Interviewer: The target is a bacterial oxidoreductase of the short chain dehydrogenase/reductase family: MLENAIVLITGASSGIGAACATLFARSGAKLILVARRQERLQELAAELQQAYGASSYLLTLDVRDRAAVQQAFQSLPPAWAEIDILINNAGLSRGLDKLHSGAVQDWEEMIDTNLKGLLYVTRAVLPGMVERGRGHVVNIGSIAGRQTYPGGAVYCASKAAVRAISEGLKLDLLGTSIRVTEIQPGLVETEFSQVRFRGDRERAAAVYRGLTPLTAMDVAEVVLFAVTRPPHVNLSEVLLLPTDQASTTMVHRR

The starting minibinder is: SLFPKYNLTEEQRKEVEERLRIVLELIKEYRESELKDDESFDGESFMFNMNVFRAEFKQILAAS

Modelled complex:
Amino acid sequence: MLENAIVLITGASSGIGAACATLFARSGAKLILVARRQERLQELAAELQQAYGASSYLLTLDVRDRAAVQQAFQSLPPAWAEIDILINNAGLSRGLDKLHSGAVQDWEEMIDTNLKGLLYVTRAVLPGMVERGRGHVVNIGSIAGRQTYPGGAVYCASKAAVRAISEGLKLDLLGTSIRVTEIQPGLVETEFSQVRFRGDRERAAAVYRGLTPLTAMDVAEVVLFAVTRPPHVNLSEVLLLPTDQASTTMVHRR
Amino acid sequence: SLFPKYNLTEEQRKEVEERLRIVLELIKEYRESELKDDESFDGESFMFNMNVFRAEFKQILAAS
């Protein structure tokens, strides 16, 4: 289905990004994997080659660095330059403080990564898609882009901006055959909890007691579904929640 | 009791204390990841869990 399609994934070394890389490799795609840490990208690429015979091209960079992004995409070899699917997944959340007590550096990191970094990568990739008349941009948003919560104002603002950018892309790309999808997950089980408590399932289970959060693979399956619809079908926004989550603040624990 | 002005039942008190211990451990892990600039730390899940626990605390305290 995706044989030899070139799929670019930011934030590829962990979480939803790594799950997307795995699922798309299994579907026959060639992967451009983008993250800050080369060793993790190399490990993932080796795993996907062994499991699925997948080819990968690694870009070790920080999406916040506009010049590095521009240089990396200008230097892509011809075999990797015609990107068919862009998955903008790089993102972070920082800070617990109310807005009047927040650390400005945390705000800058979130805006620079979640919004500016997404724009830099999209700006580098999208002109080629338009020229070729084919492509699909997938932005990983969040329920936080729809609903604000206390202590999360700047993070939520960054995800609301991603939602607005996704809508704006769809409007500006009308007539080009380029598709645009925003996937908006709720609670996803953190790799951090599993890594920190490896071999200590009691502590990890305490955070999620009575809940079944989404997995990264649950999200990746929706991303794959979105890009494999017939060409005239565009999934524009997909809100994806655990069954027992109703909002940013409300869950039911069994 | 960490919440002396609330009329908590013993069951509510145990639940609040258990949730508080989990929250404090999560905050410790977040602070450690922040000091190391750990790329693998899932800040989005951390923030959602904190938000959920905060709402649960408010619900228990409002019922007292």
């Amino acid at each position: 289905m995706l044989e030899n399609a070139i799929v670019l994934i930011t934030g590829a070394s962990s979480g939803i990004g790594a799950a997307c890389a795995t699922l798309f490799a299994r579907s026959g795609a060639k992967l451009i994997l983008v993250a800050r840490r080369q060793e993790r990208l190399q490990e993932l690429a080796a795993e996907l080659q062994q499991a699925y015979g997948a080819s990968s091209y690694l870009l070790t960079l920080d999406v916040r660095d506009r010049a590095a992004v521009q240089q990396a995409f200008q230097s892509l070899p011809p075999a990797w330059a015609e990107i068919d699917i862009l998955i903008n997944n790089a993102g972070l959340s920082r800070g617990l403080d109310k807005l009047h007590s927040g650390a400005v550096q945390d705000w800058e990191e979130m805006i620079d990564t979640n919004l500016k970094g997404l724009l830099y990568v999209t700006r580098a990739v999208l002109p080629g898609m338009v020229e070729r008349g084919r492509g699909h941009v997938v932005n990983i948003g969040s329920i936080a882009g729809r609903q604000t919560y206390p202590g999360g104002a700047v993070y939520c603002a960054s995800k609301a901006a991603v939602r607005a950018i996704s809508e704006g892309l769809k409007l500006d790309l009308l007539g080009t055959s380029i598709r645009v999808t925003e996937i908006q997950p709720g609670l996803v089980e953190t790799e951090f909890s599993q890594v920190r408590f490896r071999g200590d399932r009691e502590r990890a289970a305490a955070v999620y007691r009575g809940l079944t959060p989404l997995t990264a693979m649950d999200v990746a399956e929706v991303v794959l579904f979105a890009v494999t619809r017939p060409p005239h079908v565009n999934l524009s926004e997909v809100l994806l929640l655990p069954t027992d989550q109703a909002s940013t603040t409300m869950v039911h624990r069994r | 009791s960490l919440f002396p002005k609330y009329n908590l039942t013993e069951e509510q008190r145990k639940e609040v204390e258990e949730r508080l211990r989990i929250v404090l451990e999560l905050i410790k892990e977040y602070r450690e990841s922040e000091l190391k600039d750990d790329e693998s730390f899932d800040g989005e899940s951390f923030m959602f869990n904190m938000n959920v626990f905060r709402a649960e605390f408010k619900q228990i305290l409002a019922a007292s």

Designer: All structures and changes in binding here are computed predictions, not measurements.

Interviewer: What happens with E39S and D42N?

Designer: The pair is predicted to diminish binding. In the binder's loop, Glu39 forms a salt bridge with the target's Arg37 and hydrogen bonds to the backbone there, while Asp42 rests on the target's Thr190. The variant has no reliable placement. Removing negative charge near an arginine-rich patch may hurt, but neither mutation is tested alone.

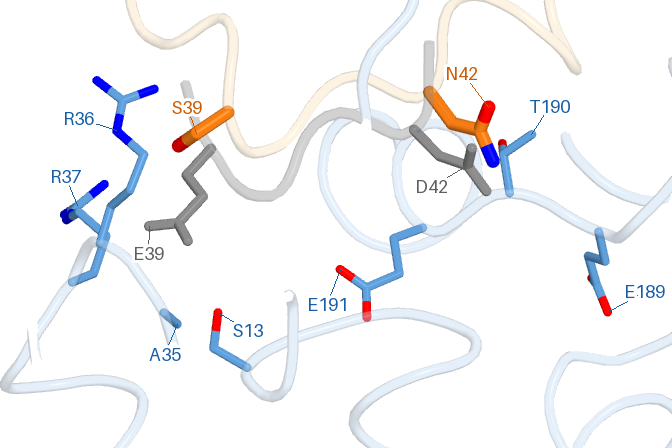
E39S and D42N near the target's Arg36, Arg37 and Thr190, with old side chains gray, new ones orange and target residues blue. In every panel, a dashed line is a polar contact in that particular model; the text goes by what most predictions agree on, which may be fewer bonds.

Interviewer: How about M47Y, F48Y and N49V, in the second helix?

Designer: By the model, this variant is far less likely to bind. The binder's Met47 only grazes the target, but Phe48 lies against the target's Ile143, Gly186 and Leu187, and Asn49 hydrogen bonds to its Tyr208. Tyrosine brings a hydroxyl into largely nonpolar surroundings, and valine cannot make that side-chain bond. Either could explain why no convincing complex emerges.

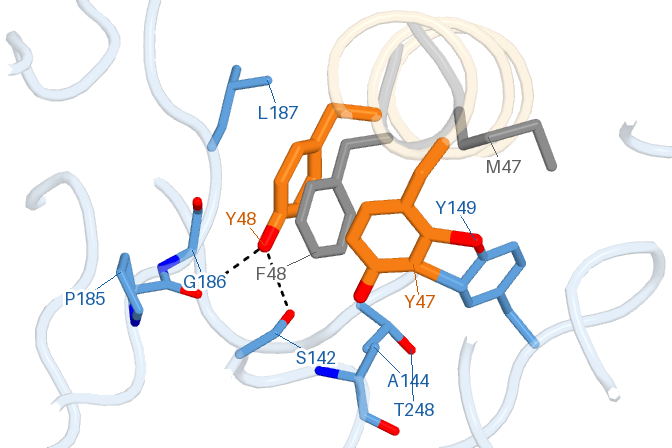
F48Y and M47Y beside the target's Tyr149, Gly186 and Leu187.

Interviewer: And E18F, I22P and E44N?

Designer: Predicted binding is about the same, though the binder shifts. In its first helix, position 18 loses a salt bridge to the target's Arg209, while Pro22 keeps contact with the target's Val207. In the second helix, Asn44 replaces a salt bridge to the target's Lys159 with a hydrogen bond and still bonds to Tyr155. Gains and losses may cancel, and the starting design remains the current lead.

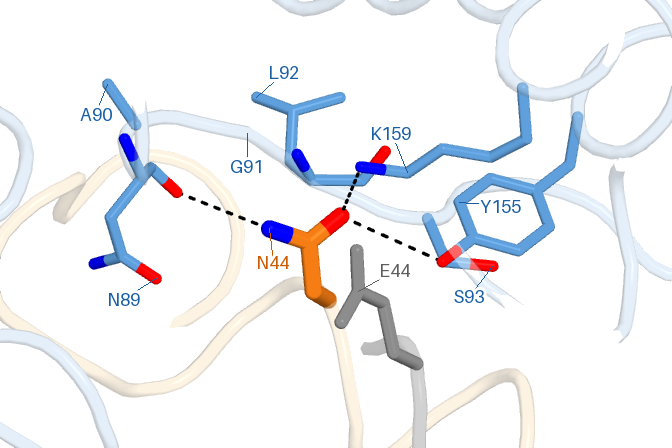
E44N among the target's Asn89, Gly91, Tyr155 and Lys159.

Interviewer: What does Y30F do?

Designer: It is predicted to boost binding, and becomes the current lead. Tyr30, in the binder's first helix, hydrogen bonds to the backbone of the target's Gly95 and touches Leu96. Phenylalanine gives up that bond but lies along Arg94, Gly95 and Leu96, while the binder's Glu34 now bonds to Gly95. The ring may settle more comfortably without a hydroxyl to satisfy.

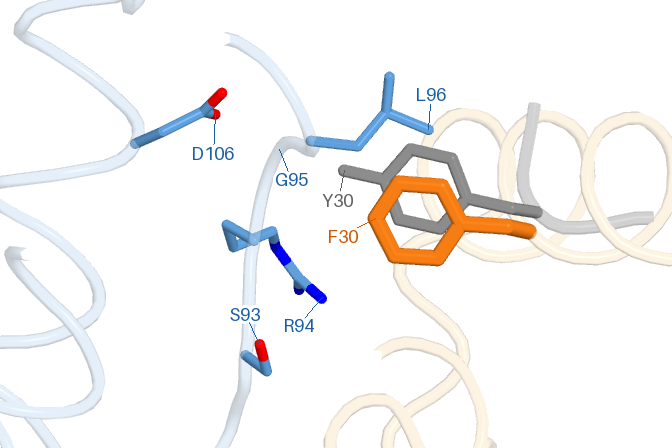
Y30F against the target's Arg94, Gly95 and Leu96.

Interviewer: What about F48W with N51F?

Designer: The model makes that variant much less likely to bind and cannot place it reliably. The binder's Phe48 is already surrounded by target residues including Ile143, Tyr149 and Leu187, and its Asn51 hydrogen bonds to the backbone of the target's Pro150. Larger side chains could crowd this face of the helix, though I cannot say which matters more.

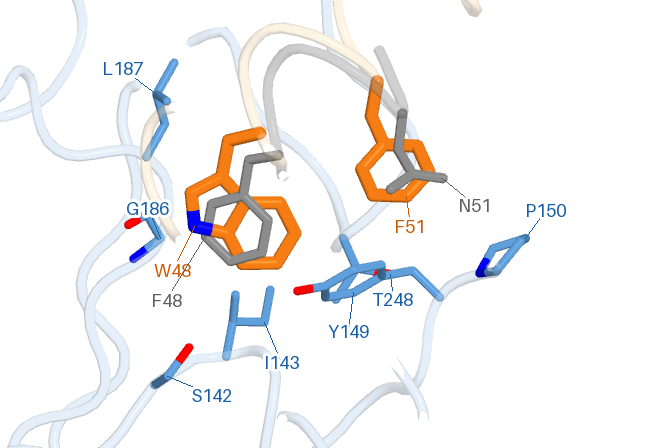
F48W and N51F near the target's Ile143, Tyr149, Pro150 and Leu187.

Interviewer: How do E39W, S40Q and V52N fare?

Designer: They are predicted to diminish binding sharply, leaving the complex uncertain. In the current lead, Glu39 and Ser40 hydrogen bond to the target's Ser13 and Arg40 respectively, and Val52 sits against its Thr249 and Val251. Extra bulk in the loop, or a polar amide replacing a hydrophobic contact, could be responsible.

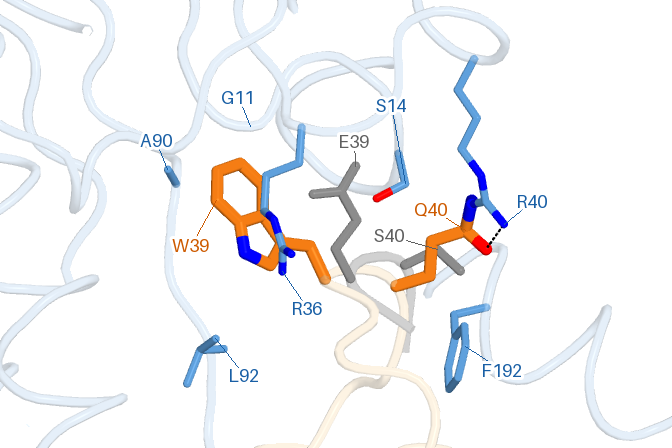
E39W and S40Q near the target's Ser14, Arg36 and Arg40.

Interviewer: And K36R, D38E and E39L, all in the loop?

Designer: This variant is more likely to bind, by the model, and takes over as the current lead. The binder's Lys36 hardly reaches the target, whereas arginine forms salt bridges with the target's Asp106 and Glu109 and lies along Arg94 despite their like charges. Position 38 loses its salt bridge to the target's Arg40. Leu39 gives up hydrogen bonds but still rests on the target's Arg36 and Arg37. The new charge pairing is an attractive explanation, but the whole binder shifts and no mutation is isolated.

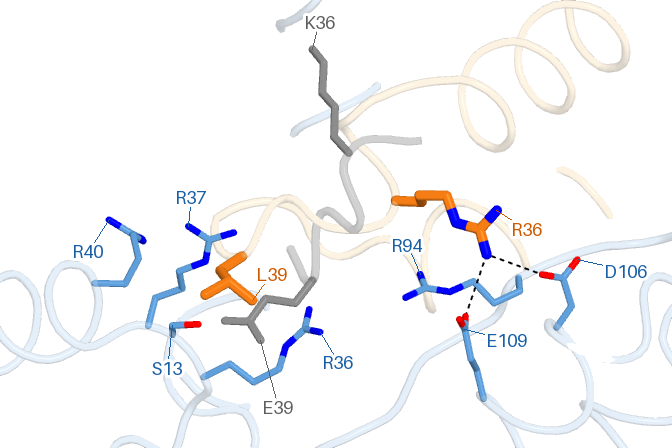
E39L and K36R with the target's Arg36, Arg37, Arg94, Asp106 and Glu109.

Interviewer: What comes of R31E and N51G?

Designer: Together they are predicted to boost binding, so both carry forward. In the first helix, Arg31 pairs with the target's Asp97 and Asp106. Glutamate instead hydrogen bonds to the Gly95 backbone and sits near the like-charged Asp106. Gly51 loses most of asparagine's contact with the target's Leu96 and Tyr149. These contacts do not readily explain the gain, although glycine may give the second helix room to settle.

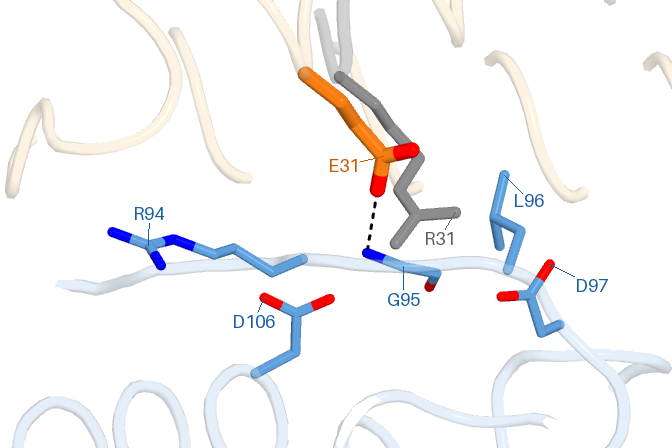
R31E near the target's Gly95, Asp97 and Asp106.

Interviewer: What about F57L?

Designer: A large drop in binding is predicted. Phe57, in the binder's second helix, lies against the target's Arg253, and with leucine the model finds no dependable arrangement. An aromatic face can interact favorably with arginine's flat, charged group, so the ring probably supplies something that hydrophobicity alone does not.

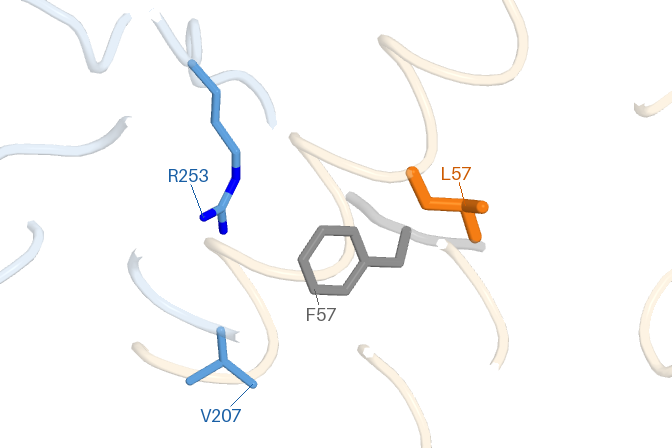
F57L near the target's Val207 and Arg253, with the variant laid onto the earlier design's pose.

Interviewer: And S40Y with F41I?

Designer: By the model, the variant is far less likely to bind, and its placement is unresolved. The binder's Ser40 tucks against the target's Gly11, while Phe41 has no consistent partner. Tyrosine may be too large for that spot, or the branched isoleucine may alter the loop's shape.

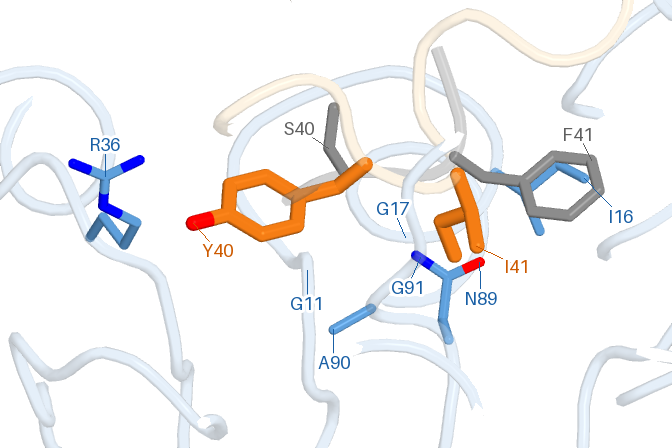
S40Y and F41I near the target's Gly11, Ile16 and Asn89, with the variant laid onto the earlier design's pose.

Interviewer: How about E15V and L39D?

Designer: They are predicted to boost binding, and give us a new current lead. Binder position 15 makes no lasting contact with either side chain. Leu39 touches the target's Arg36, Arg64, Leu92 and Thr113, whereas Asp39 forms a salt bridge with that Arg36 and hydrogen bonds to the backbone of Arg36 and Arg37. The binder's Glu38 also picks up the target's Arg196. A short acid plausibly suits this basic patch, though the earlier gain with leucine suggests charge is optional, and Val15 may help indirectly.

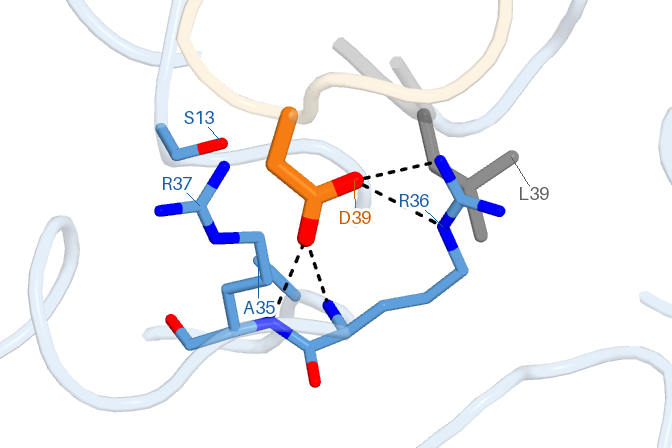
L39D by the target's Ser13, Arg36 and Arg37, with the old binder laid onto the new pose.

Interviewer: What does A55S do?

Designer: It leaves predicted binding essentially unchanged. Ala55, in the binder's second helix, rests on the target's Pro150 and Thr249, and serine only brushes them. That small contact seems to contribute little. The current lead keeps alanine.

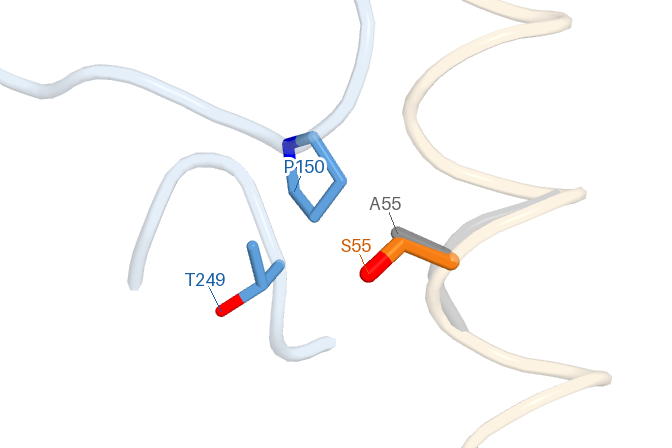
A55S beside the target's Pro150 and Thr249.

Interviewer: And R19L, A55S and K58R together?

Designer: That combination is much less likely to bind, by the model. The binder's Arg19 hydrogen bonds to the backbone of the target's Ala206, despite nearby positive charges, and leucine loses that contact. Ser55 again makes little contact, and position 58 has no steady partner either way. Since A55S alone is neutral, R19L is the natural suspect, but K58R or a combined effect remains possible.

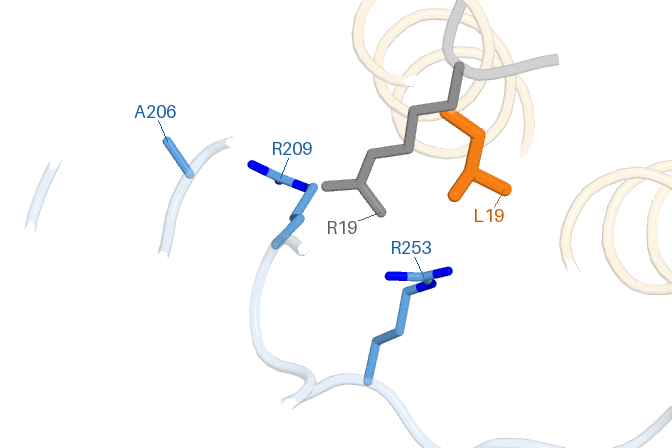
R19L near the target's Ala206, Arg209 and Arg253.

Interviewer: What happens with F30A, F53Y and E56F?

Designer: They are predicted to diminish binding greatly, and the binder shifts. Its Phe30 by now only skims the target's Phe197, while alanine touches Phe192. Tyr53 keeps phenylalanine's partners, the target's Leu187, Val207, Tyr208 and Leu211, but brings a hydroxyl among them. Phe56 keeps contact with the target's Val251 and loses glutamate's salt bridge to Arg253. The lost charge pair and the added hydroxyl are both plausible costs.

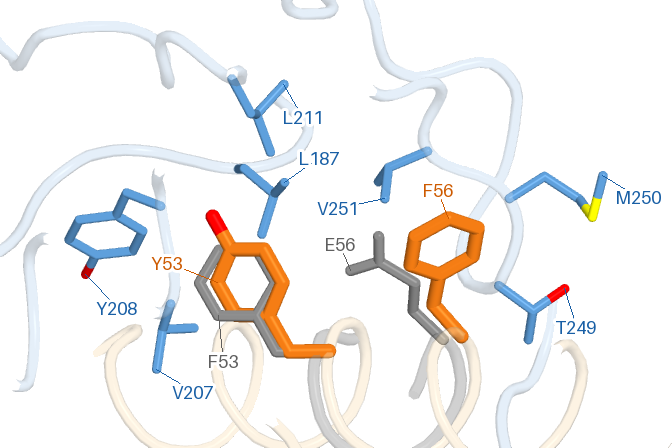
F53Y and E56F near the target's Leu187, Val207, Tyr208, Leu211 and Val251.

Interviewer: What about F30Y and E38D?

Designer: Predicted binding falls steeply, with no trustworthy complex. Both mutations restore starting residues, but their surroundings have changed. The binder's Glu38 now pairs with the target's Arg196, which the shorter aspartate may not reach. Tyrosine at binder position 30 is also less favored in the earlier direct comparison, so either could contribute.

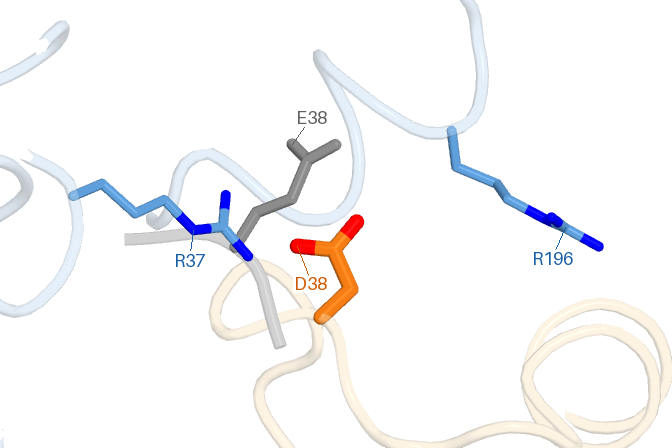
E38D near the target's Arg37 and Arg196.

Interviewer: And N7G?

Designer: The variant is about as likely to bind as the current lead, by the model. This binder loop position has no regular target contact as asparagine or glycine, which fits the result. Asn7 stays.

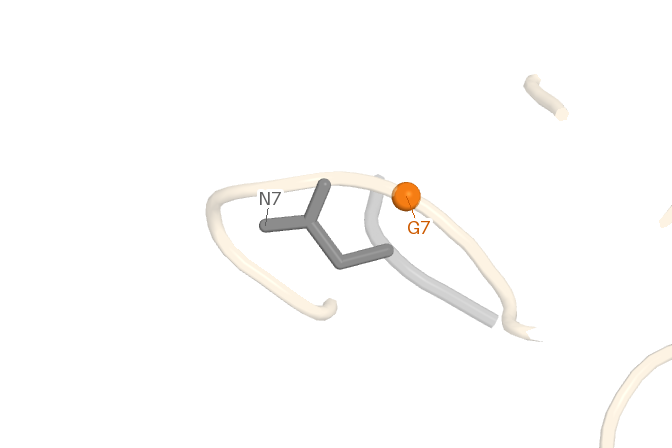
N7G, with no target residue close enough to be drawn.

Interviewer: Which design comes out best overall?

Designer: The one carrying E15V, Y30F, R31E, K36R, D38E, E39D and N51G relative to the start. It is predicted to be far more likely to bind, with a confidently modelled interface: SLFPKYNLTEEQRKVVEERLRIVLELIKEFEESELRDEDSFDGESFMFNMGVFRAEFKQILAAS

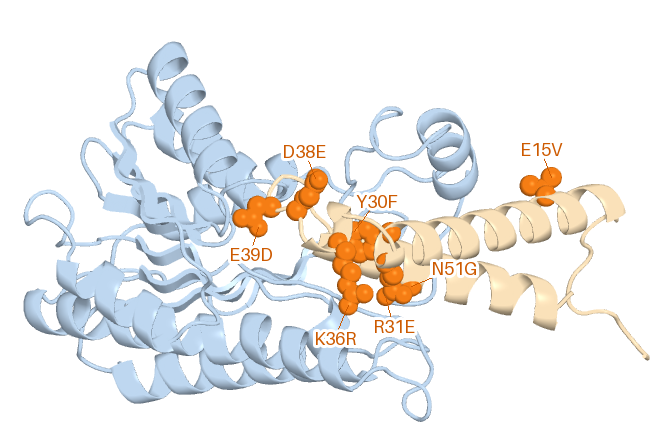
The final complex, with the target pale blue, the binder pale orange and side chains that differ from the start as orange spheres.

Interviewer: What does this target want from a binder?

Designer: The predictions favor a second helix with closely fitted aromatics: Phe48 against the target's Ile143 and Leu187, Phe53 against Val207 and Leu211, and Phe57 against Arg253. Polar binder residues flank them, with Glu44 meeting the target's Tyr155 and Lys159, Asn49 meeting Tyr208, and Glu56 meeting Arg253. Position 51 does well small.

In the binder's loop, they favor matched charges: Arg36 toward the target's Asp106 and Glu109, and acids at positions 37, 38 and 39 toward its Arg94, Arg196 and Arg36. The first helix covers the target's Val207 with Ile22, Val23 and Leu26, bonds to the target's backbone through Arg19, and does better with phenylalanine than tyrosine at position 30.

The clearest thing to avoid is leucine in place of the binder's ring at 57. Predicted binding also suffers in variants that enlarge positions 40 or 48, add a hydroxyl at 53, or remove Arg19 or Glu56, though those warnings come from combined mutations and are less certain.